# A nanobody against a RusA family endodeoxyribonuclease

A phenylalanine on a short helix is the landmark of this binding site. Alanines and a proline share the helix with it, and a neighboring loop offers backbone groups for hydrogen bonding. The target is a bacterial RusA family crossover junction endodeoxyribonuclease, and the binder is a nanobody. All structures and binding outcomes here are computed predictions, and none comes from an experiment.

Target sequence: MTRFEFIVDGPPISQQSRRRGKGKGLENWKKTVREEAEKYWSSEQKKASGWVMLQITYFYDSVEMDVDNIPKPIQDAINGLAYNDDSQVSDLLVRKRNLSGNFRIENMTPTLAEGFARGNEFLHIVVIDAPNQEVVT

Starting nanobody: QLQLVESGGGLVQPGGSLRLSCEASGFIFEILMTGWYRQAPGKQRELVAFITDDDETDYADSVKGRFTISRDNAKNTVYLQMNSLRPEDTAIYYCAALAYVRGGLRRYWGKGTPVTVSS

This is the structural model for those sequences.
């Protein structure tokens, strides 16, 4: 598949918010994620037919969140866009970086640059072909 | 510390052109991207254009085809060529850079340069 990437303004809403009776906030978050993803998805792109890797990087400023609370609402929100079913996601990378922290960007794509240009905390989400499924590193 | 100085603003008639400059100076730094932003009275600051350290560019829809961002690394300067100016382009224009400096990744702002497009 062609690399698919998009950004969405943060902070994300935790899956745990549903259990605390805050389900409307979570549903609005999923809707926001879907709407942003659709702006970057071209009708000329082909959905992935094989295994995919999903990468999520949260560039946070003031609202930190445990990384294990980030991915499920996003997976739910983008299910059926770049791939037909989230069962195709064989690999998931979730990470967080403080916008004022010490890190380097090795591949500044135009999409990622737009995220930084906005000046607020945001998420960068990438869907690519999965790594070689015959190897676990 | 990284310092950014904008220049080239002023008063211009509709249909005219201006070229803004953003000169970067300071101790050792690595700039990943530079952007031009503008803020009209009563409005939120908006991104106009950006350029990355590998020359990837993008523009706000309202300025596409009229504005061009470019970089001269020898002068540590980023330019915004603004053609076919309209009254709606009236704003204070700011440059901002995202750079690696001691202590990590930082965003730096210039003080702004006013642009007025009026008869």
């Amino acid at each position: 598949m062609t690399r698919f990437e998009f950004i969405v303004d943060g902070p994300p809403i935790s899956q745990q918010s549903r259990r605390r009776g805050k389900g409307k906030g979570l549903e609005n978050w999923k809707k926001t994620v879907r709407e942003e993803a659709e702006k970057y998805w071209s009708s000329e792109q082909k959905k992935a037919s094989g295994w995919v890797m999903l990468q999520i990087t949260y560039f946070y400023d003031s609202v930190e969140m445990d990384v294990d609370n980030i991915p499920k609402p996003i997976q739910d929100a983008i299910n059926g866009l770049a791939y037909n079913d989230d069962s195709q996601v064989s690999d998931l990378l979730v990470r967080k970086r403080n916008l004022s922290g010490n890190f380097r960007i090795e591949n500044m794509t135009p999409t990622l640059a737009e995220g930084f240009a906005r000046g607020n905390e945001f998420l960068h989400i990438v869907v690519i072909d999965a790594p070689n499924q015959e190897v676990v590193t | 510390q990284l310092q950014l100085v904008e220049s080239g603003g002023g008063l211009v008639q509709p249909g005219g052109s201006l070229r803004l400059s953003c000169e970067a100076s300071g101790f050792i730094f690595e700039i990943l991207m530079t952007g031009w932003y503008r803020q009209a009275p009563g409005k939120q600051r908006e991104l106009v254009a950006f350029i990355t350290d590998d020359d990837e560019t993008d523009y706000a829809d309202s300025v596409k085809g009229r504005f061009t961002i470019s970089r001269d690394n020898a002068k540590n300067t980023v330019y915004l060529q603004m053609n076919s100016l309209r009254p709606e382009d009236t704003a204070i224009y700011y440059c901002a850079a995202l750079a690696y400096v001691r202590g990590g990744l930082r965003r730096y702002w210039g003080k702004g340069t006013p642009v007025t497009v009026s008869s």

Numbering runs sequentially along each chain and follows no antibody scheme. In the starting model, the binder's CDR1, CDR2 and nearby framework cover the helix around target Ala113 and Ala117. CDR3 reaches both the landmark, target Phe116, and the target loop from Ser100 to Ile105. Every edit is in the binder, and each variant is compared with the template, meaning the best design so far.

## Around target Met108 and Phe116

The first variant is Leu32His + Leu98Ile. In the template, binder Leu32 in CDR1 rests on target Met108, and binder Leu98 in CDR3 rests on target Phe116. The pair is computed to be unfavorable, and the starting design stays. The variant has no reliable placement on the target, so its contacts cannot be read. A polar ring may suit the methionine poorly, or a beta-branched side chain may fit the phenylalanine less well, but the two effects cannot be separated.

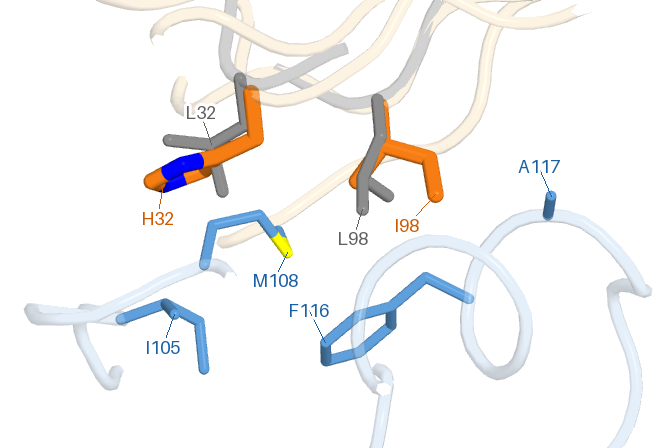
Leu32His + Leu98Ile laid onto the template's pose near target Ile105, Met108, Phe116 and Ala117, with old side chains gray, new ones orange and target residues blue. Here and below, any dashes link polar atoms that lie close in one sampled model; some don't hold up in repeat predictions, and the text doesn't count them.

Arg107His changes a CDR3 arginine that hydrogen bonds to the backbone of target Phe116. The result is a predicted loss, and the edit is dropped. How this variant sits on the target is uncertain. Histidine is much shorter than arginine and plausibly cannot reach the same backbone group.

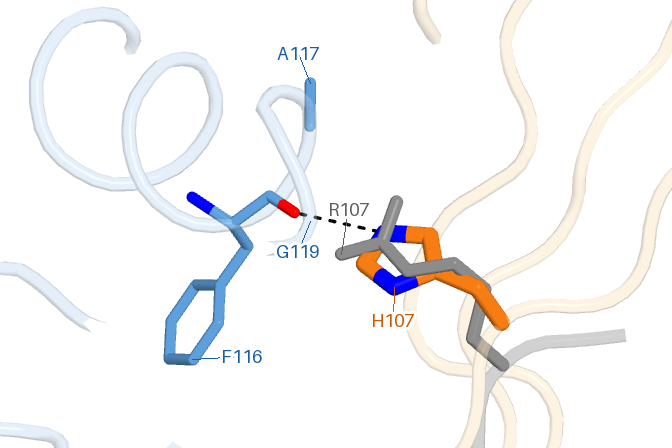
Arg107His beside target Phe116, Ala117 and Gly119.

## CDR2 and the target helix

Glu56Tyr replaces a CDR2 glutamate that lies against target Pro110. This is a large predicted gain, and the variant becomes the template. Binder Tyr56 lies against the same proline, so the likely difference is the quality of the contact. An aromatic face stacks well on a proline ring, whereas a carboxylate gains little there and is costly to shield from water.

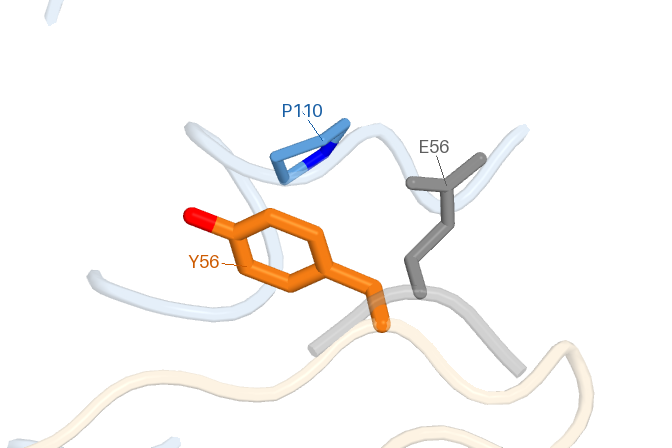
Glu56Tyr beside target Pro110.

Asp58Lys reverses the charge of a binder aspartate that sits close to the similarly charged target Glu114. Predicted binding is about the same, so the template keeps Asp58. The lysine does lie along target Glu114 and forms a salt bridge with it, which leaves the lack of benefit unexplained by the contacts. One possibility is that water screens these charges enough for neither repulsion nor attraction to matter much.

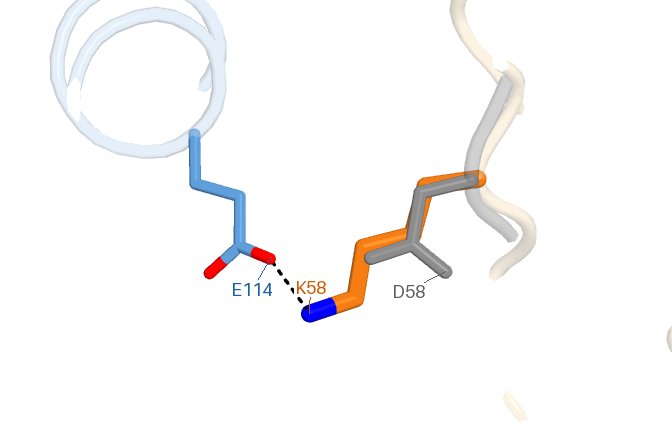
Asp58Lys beside target Glu114.

## CDR3 along the target loop

In Gly104Ser + Arg106Thr, the original binder glycine only grazes target Gly101, Asn102 and Phe103. The original arginine hydrogen bonds to target Asn102 and to the backbone of target Ser100 and Gly101. The variant is computed to be neutral and is not kept. Binder Thr106 makes no lasting contact, but binder Ser104 now bonds to the backbone of target Ser100 and Gly101. The serine may be compensating for the arginine, so the result does not show that those bonds are dispensable.

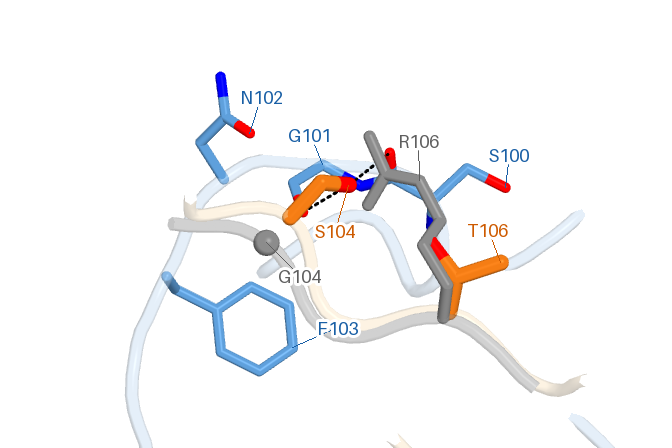
Gly104Ser + Arg106Thr with target Ser100, Gly101, Asn102 and Phe103.

Gly103Asp + Arg107Trp alters a binder glycine whose backbone hydrogen bonds to that of target Phe103, along with the arginine that bonds to the backbone of target Phe116. The prediction is essentially unchanged, and the template stays. Binder Asp103 preserves the backbone bond, which needs no particular side chain. Binder Trp107 gives up the arginine's hydrogen bond and lies against target Phe116 and Ala117, where its broad ring may repay the loss.

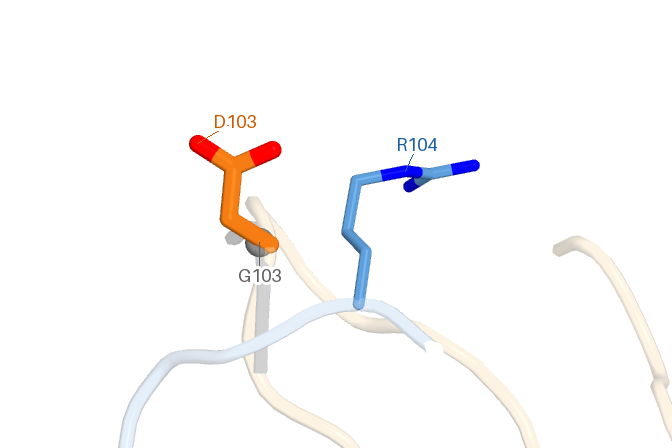
The Gly103Asp edit with target Arg104.

Next comes Tyr100Ala + Leu105Pro. Binder Tyr100 lies along target Arg104 and hydrogen bonds to the backbone of target Ile105, while binder Leu105 nestles against target Phe103 and Phe116. The pair is computed to be strongly unfavorable and is discarded. No dependable bound arrangement emerges. Alanine lacks the tyrosine's ring and hydroxyl, and proline both shortens the hydrophobic reach and constrains the loop, so either edit could be responsible.

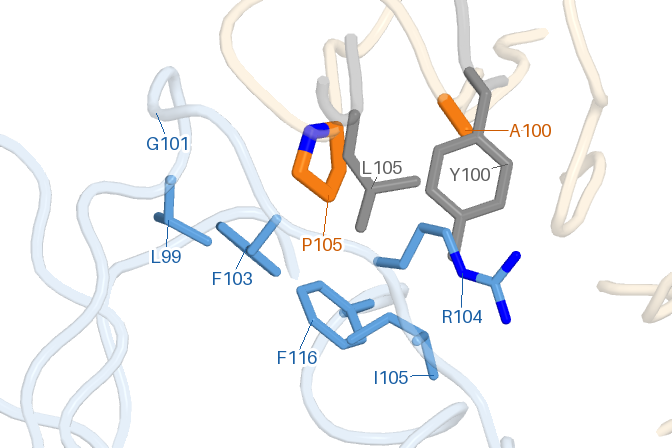
Tyr100Ala + Leu105Pro with target residues including Phe103, Arg104, Ile105 and Phe116.

## The target helix from Pro110 to Phe116

Thr52Asn + Tyr56Arg edits CDR2, where the threonine just brushes target Ala113 and the tyrosine covers target Pro110. A large predicted loss follows, and the template is retained. The variant cannot be placed with confidence. Given the earlier result at binder position 56, removal of the aromatic ring is a reasonable suspect, although the asparagine may contribute.

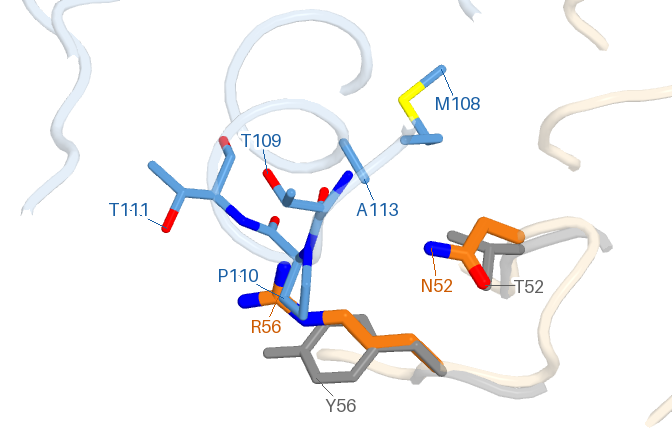
Thr52Asn + Tyr56Arg laid onto the template's pose near target Met108, Thr109, Pro110, Thr111 and Ala113.

Arg107His is now made on the template carrying Tyr56, where the arginine still bonds to the backbone of target Phe116. It is again computed to be unfavorable and is set aside. The histidine makes only glancing contact with target Phe116, and the neighboring binder Arg106 loses its hydrogen bond to the backbone of target Gly101. This suggests that an edit at binder position 107 can disturb the adjacent part of CDR3.

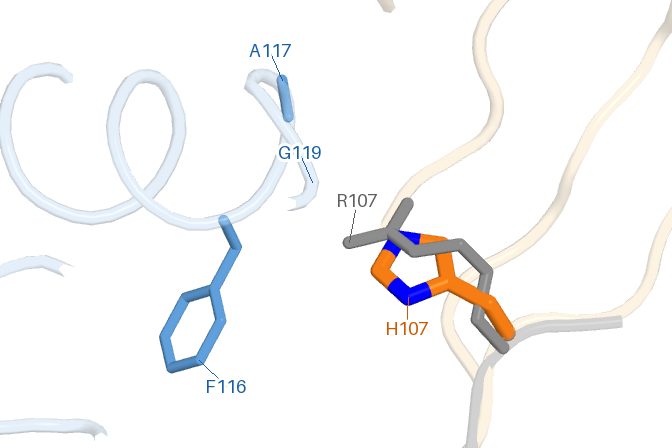
Arg107His with target Phe116, Ala117 and Gly119.

Leu98Pro changes, on its own, a CDR3 leucine that presses against target Phe116. The predicted loss is large, so the leucine stays. The modelled complex is too uncertain to give new contacts. Proline has no backbone NH and allows only a narrow range of backbone angles, so it may distort the base of CDR3 as well as remove a hydrophobic contact.

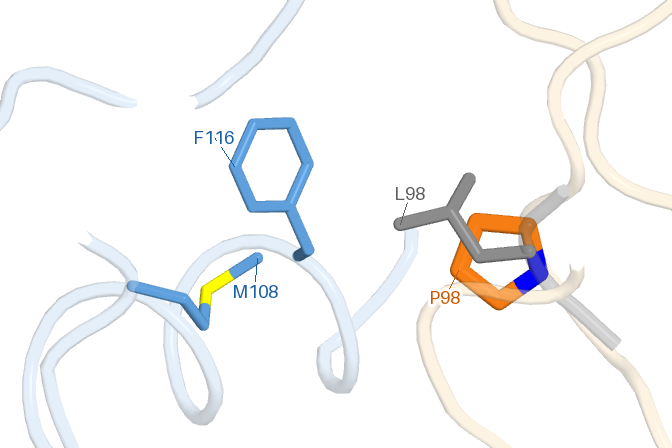
Leu98Pro near target Met108 and Phe116.

## The CDR3 tip and CDR1

Gly104Ala adds a methyl group to the binder glycine that skims target Gly101, Asn102 and Phe103. Computed binding hardly moves, and the glycine is kept. The alanine lightly touches target Gly101 and Asn102. Together with the earlier serine, this suggests that the position has room for a small side chain but gains little from one.

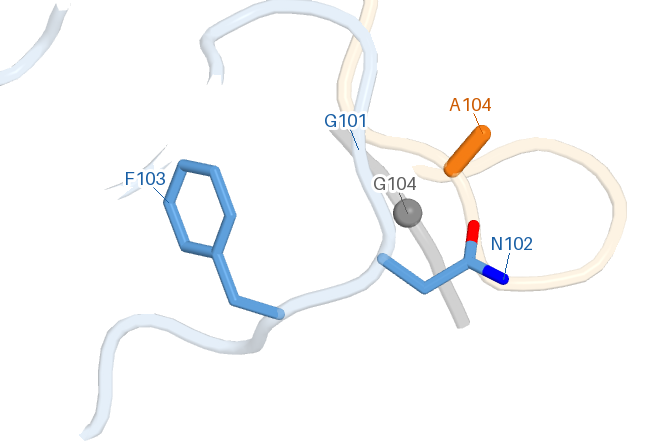
Gly104Ala beside target Gly101, Asn102 and Phe103.

Met33Leu + Gly103Asp combines edits in two loops. Binder Met33 in CDR1 sits on target Ala113 and Ala117, and binder Gly103 shares a backbone hydrogen bond with target Phe103. The variant is computed to be favorable, and both edits enter the template. Binder Leu33 covers the same alanines, while binder Asp103 lacks the backbone bond here and only grazes target Asn102.

The contacts do not explain the gain. Leucine is less flexible than methionine and may settle on the alanines at a lower cost. Gly103Asp appeared earlier in a neutral pair, but neither edit is tested alone, so the credit belongs to the combination.

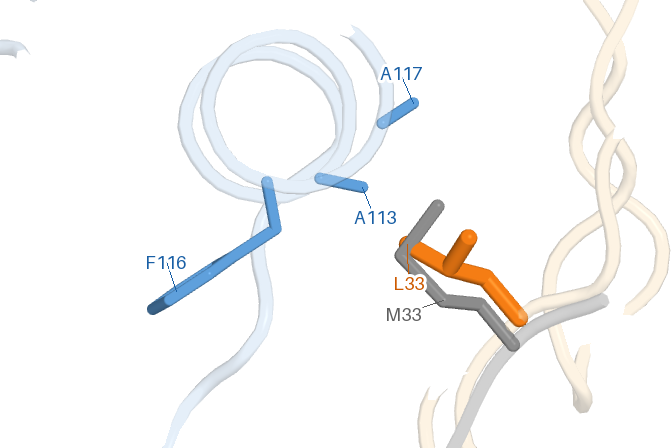
The Met33Leu edit with target Ala113, Phe116 and Ala117.

## Around target Ala117

Arg107Gln puts a neutral amide in place of the binder arginine that bonds to the backbone of target Phe116. The outcome is a predicted loss, and the arginine remains. The glutamine merely brushes target Gly119, and binder Arg106 picks up a contact with target Ser100 that evidently does not compensate. Like histidine, glutamine can donate a hydrogen bond, but it probably lacks both the reach of arginine and the broad surface of tryptophan.

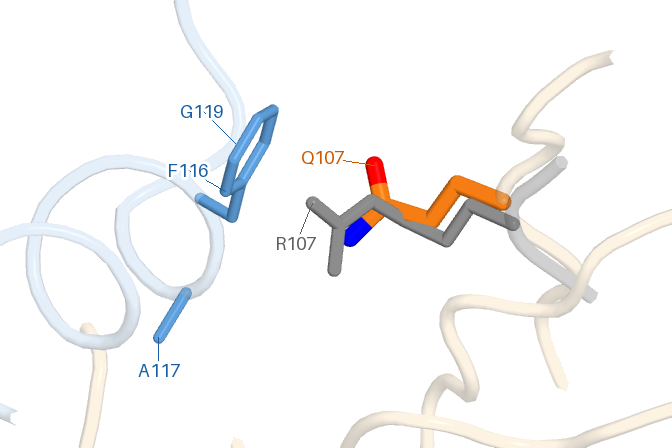
Arg107Gln near target Phe116, Ala117 and Gly119.

Tyr56Glu + Arg107Lys replaces the binder tyrosine on target Pro110 and the binder arginine at the backbone of target Phe116. This pair is computed to be strongly unfavorable and is not carried forward. The glutamate still touches target Pro110, and the lysine bonds to the backbone of target Ala117 instead. Tyr56Glu undoes an edit that gave a large predicted gain by itself, so it probably accounts for much of the loss. The lysine's own effect is unknown.

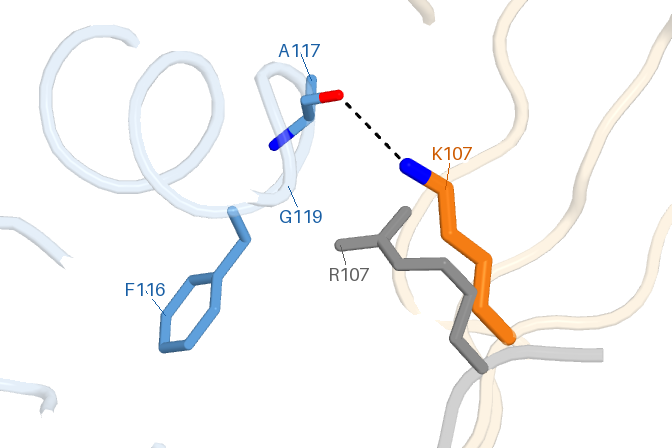
The Arg107Lys edit with target Phe116, Ala117 and Gly119.

Phe50Met exchanges a CDR2 ring that spans target Ala113, Glu114 and Ala117 for a flexible chain. It brings a large predicted loss, and the template keeps its phenylalanine. The methionine reaches target Ala113 and Glu114 but no longer Ala117. Being hydrophobic seems insufficient here: the small alanines probably leave a shallow surface that a broad, rigid ring covers better.

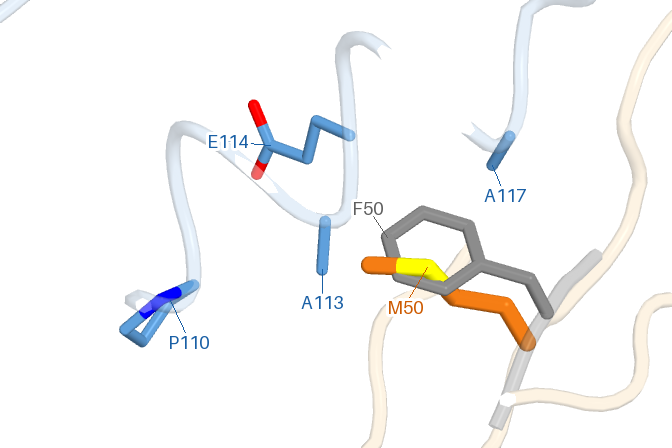
Phe50Met with target Pro110, Ala113, Glu114 and Ala117.

## The whole interface

The best design overall carries Met33Leu + Glu56Tyr + Gly103Asp. It shows a large predicted gain over the starting nanobody, and its interface is modelled with confidence.

Final nanobody: QLQLVESGGGLVQPGGSLRLSCEASGFIFEILLTGWYRQAPGKQRELVAFITDDDYTDYADSVKGRFTISRDNAKNTVYLQMNSLRPEDTAIYYCAALAYVRDGLRRYWGKGTPVTVSS

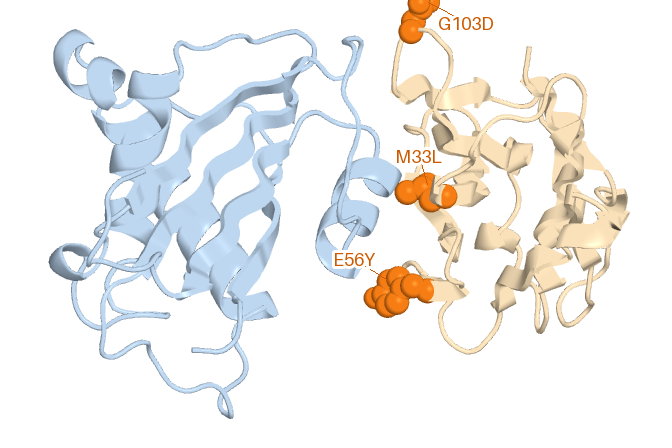
The final complex, with the target pale blue, the binder pale orange and the side chains from Met33Leu + Glu56Tyr + Gly103Asp as orange spheres.

On the target helix, the predictions favor aromatic and aliphatic cover. The clearest evidence is for binder Tyr56 on target Pro110 and binder Phe50 across target Ala113, Glu114 and Ala117. Leucine at binder position 33 is favored in combination with Asp103. Binder Leu47 and Tyr37 also contact target Ala117, but they are untested.

Around target Phe116, the predictions favor keeping binder Leu98 and an arginine at binder position 107 that reaches the target backbone. Tryptophan is tolerated at 107, at least alongside Asp103. They also favor retaining binder Leu32 on target Met108, binder Leu105 against the target's phenylalanines, and binder Tyr100 along target Arg104, although that evidence comes only from paired edits. Binder position 104 accepts small side chains, and a salt bridge from binder position 58 brings no computed benefit.

The binder edits to avoid, as far as the predictions go, are proline at position 98 and possibly 105, histidine or glutamine at 107, methionine in place of the ring at 50, and a charged side chain in place of the ring at 56.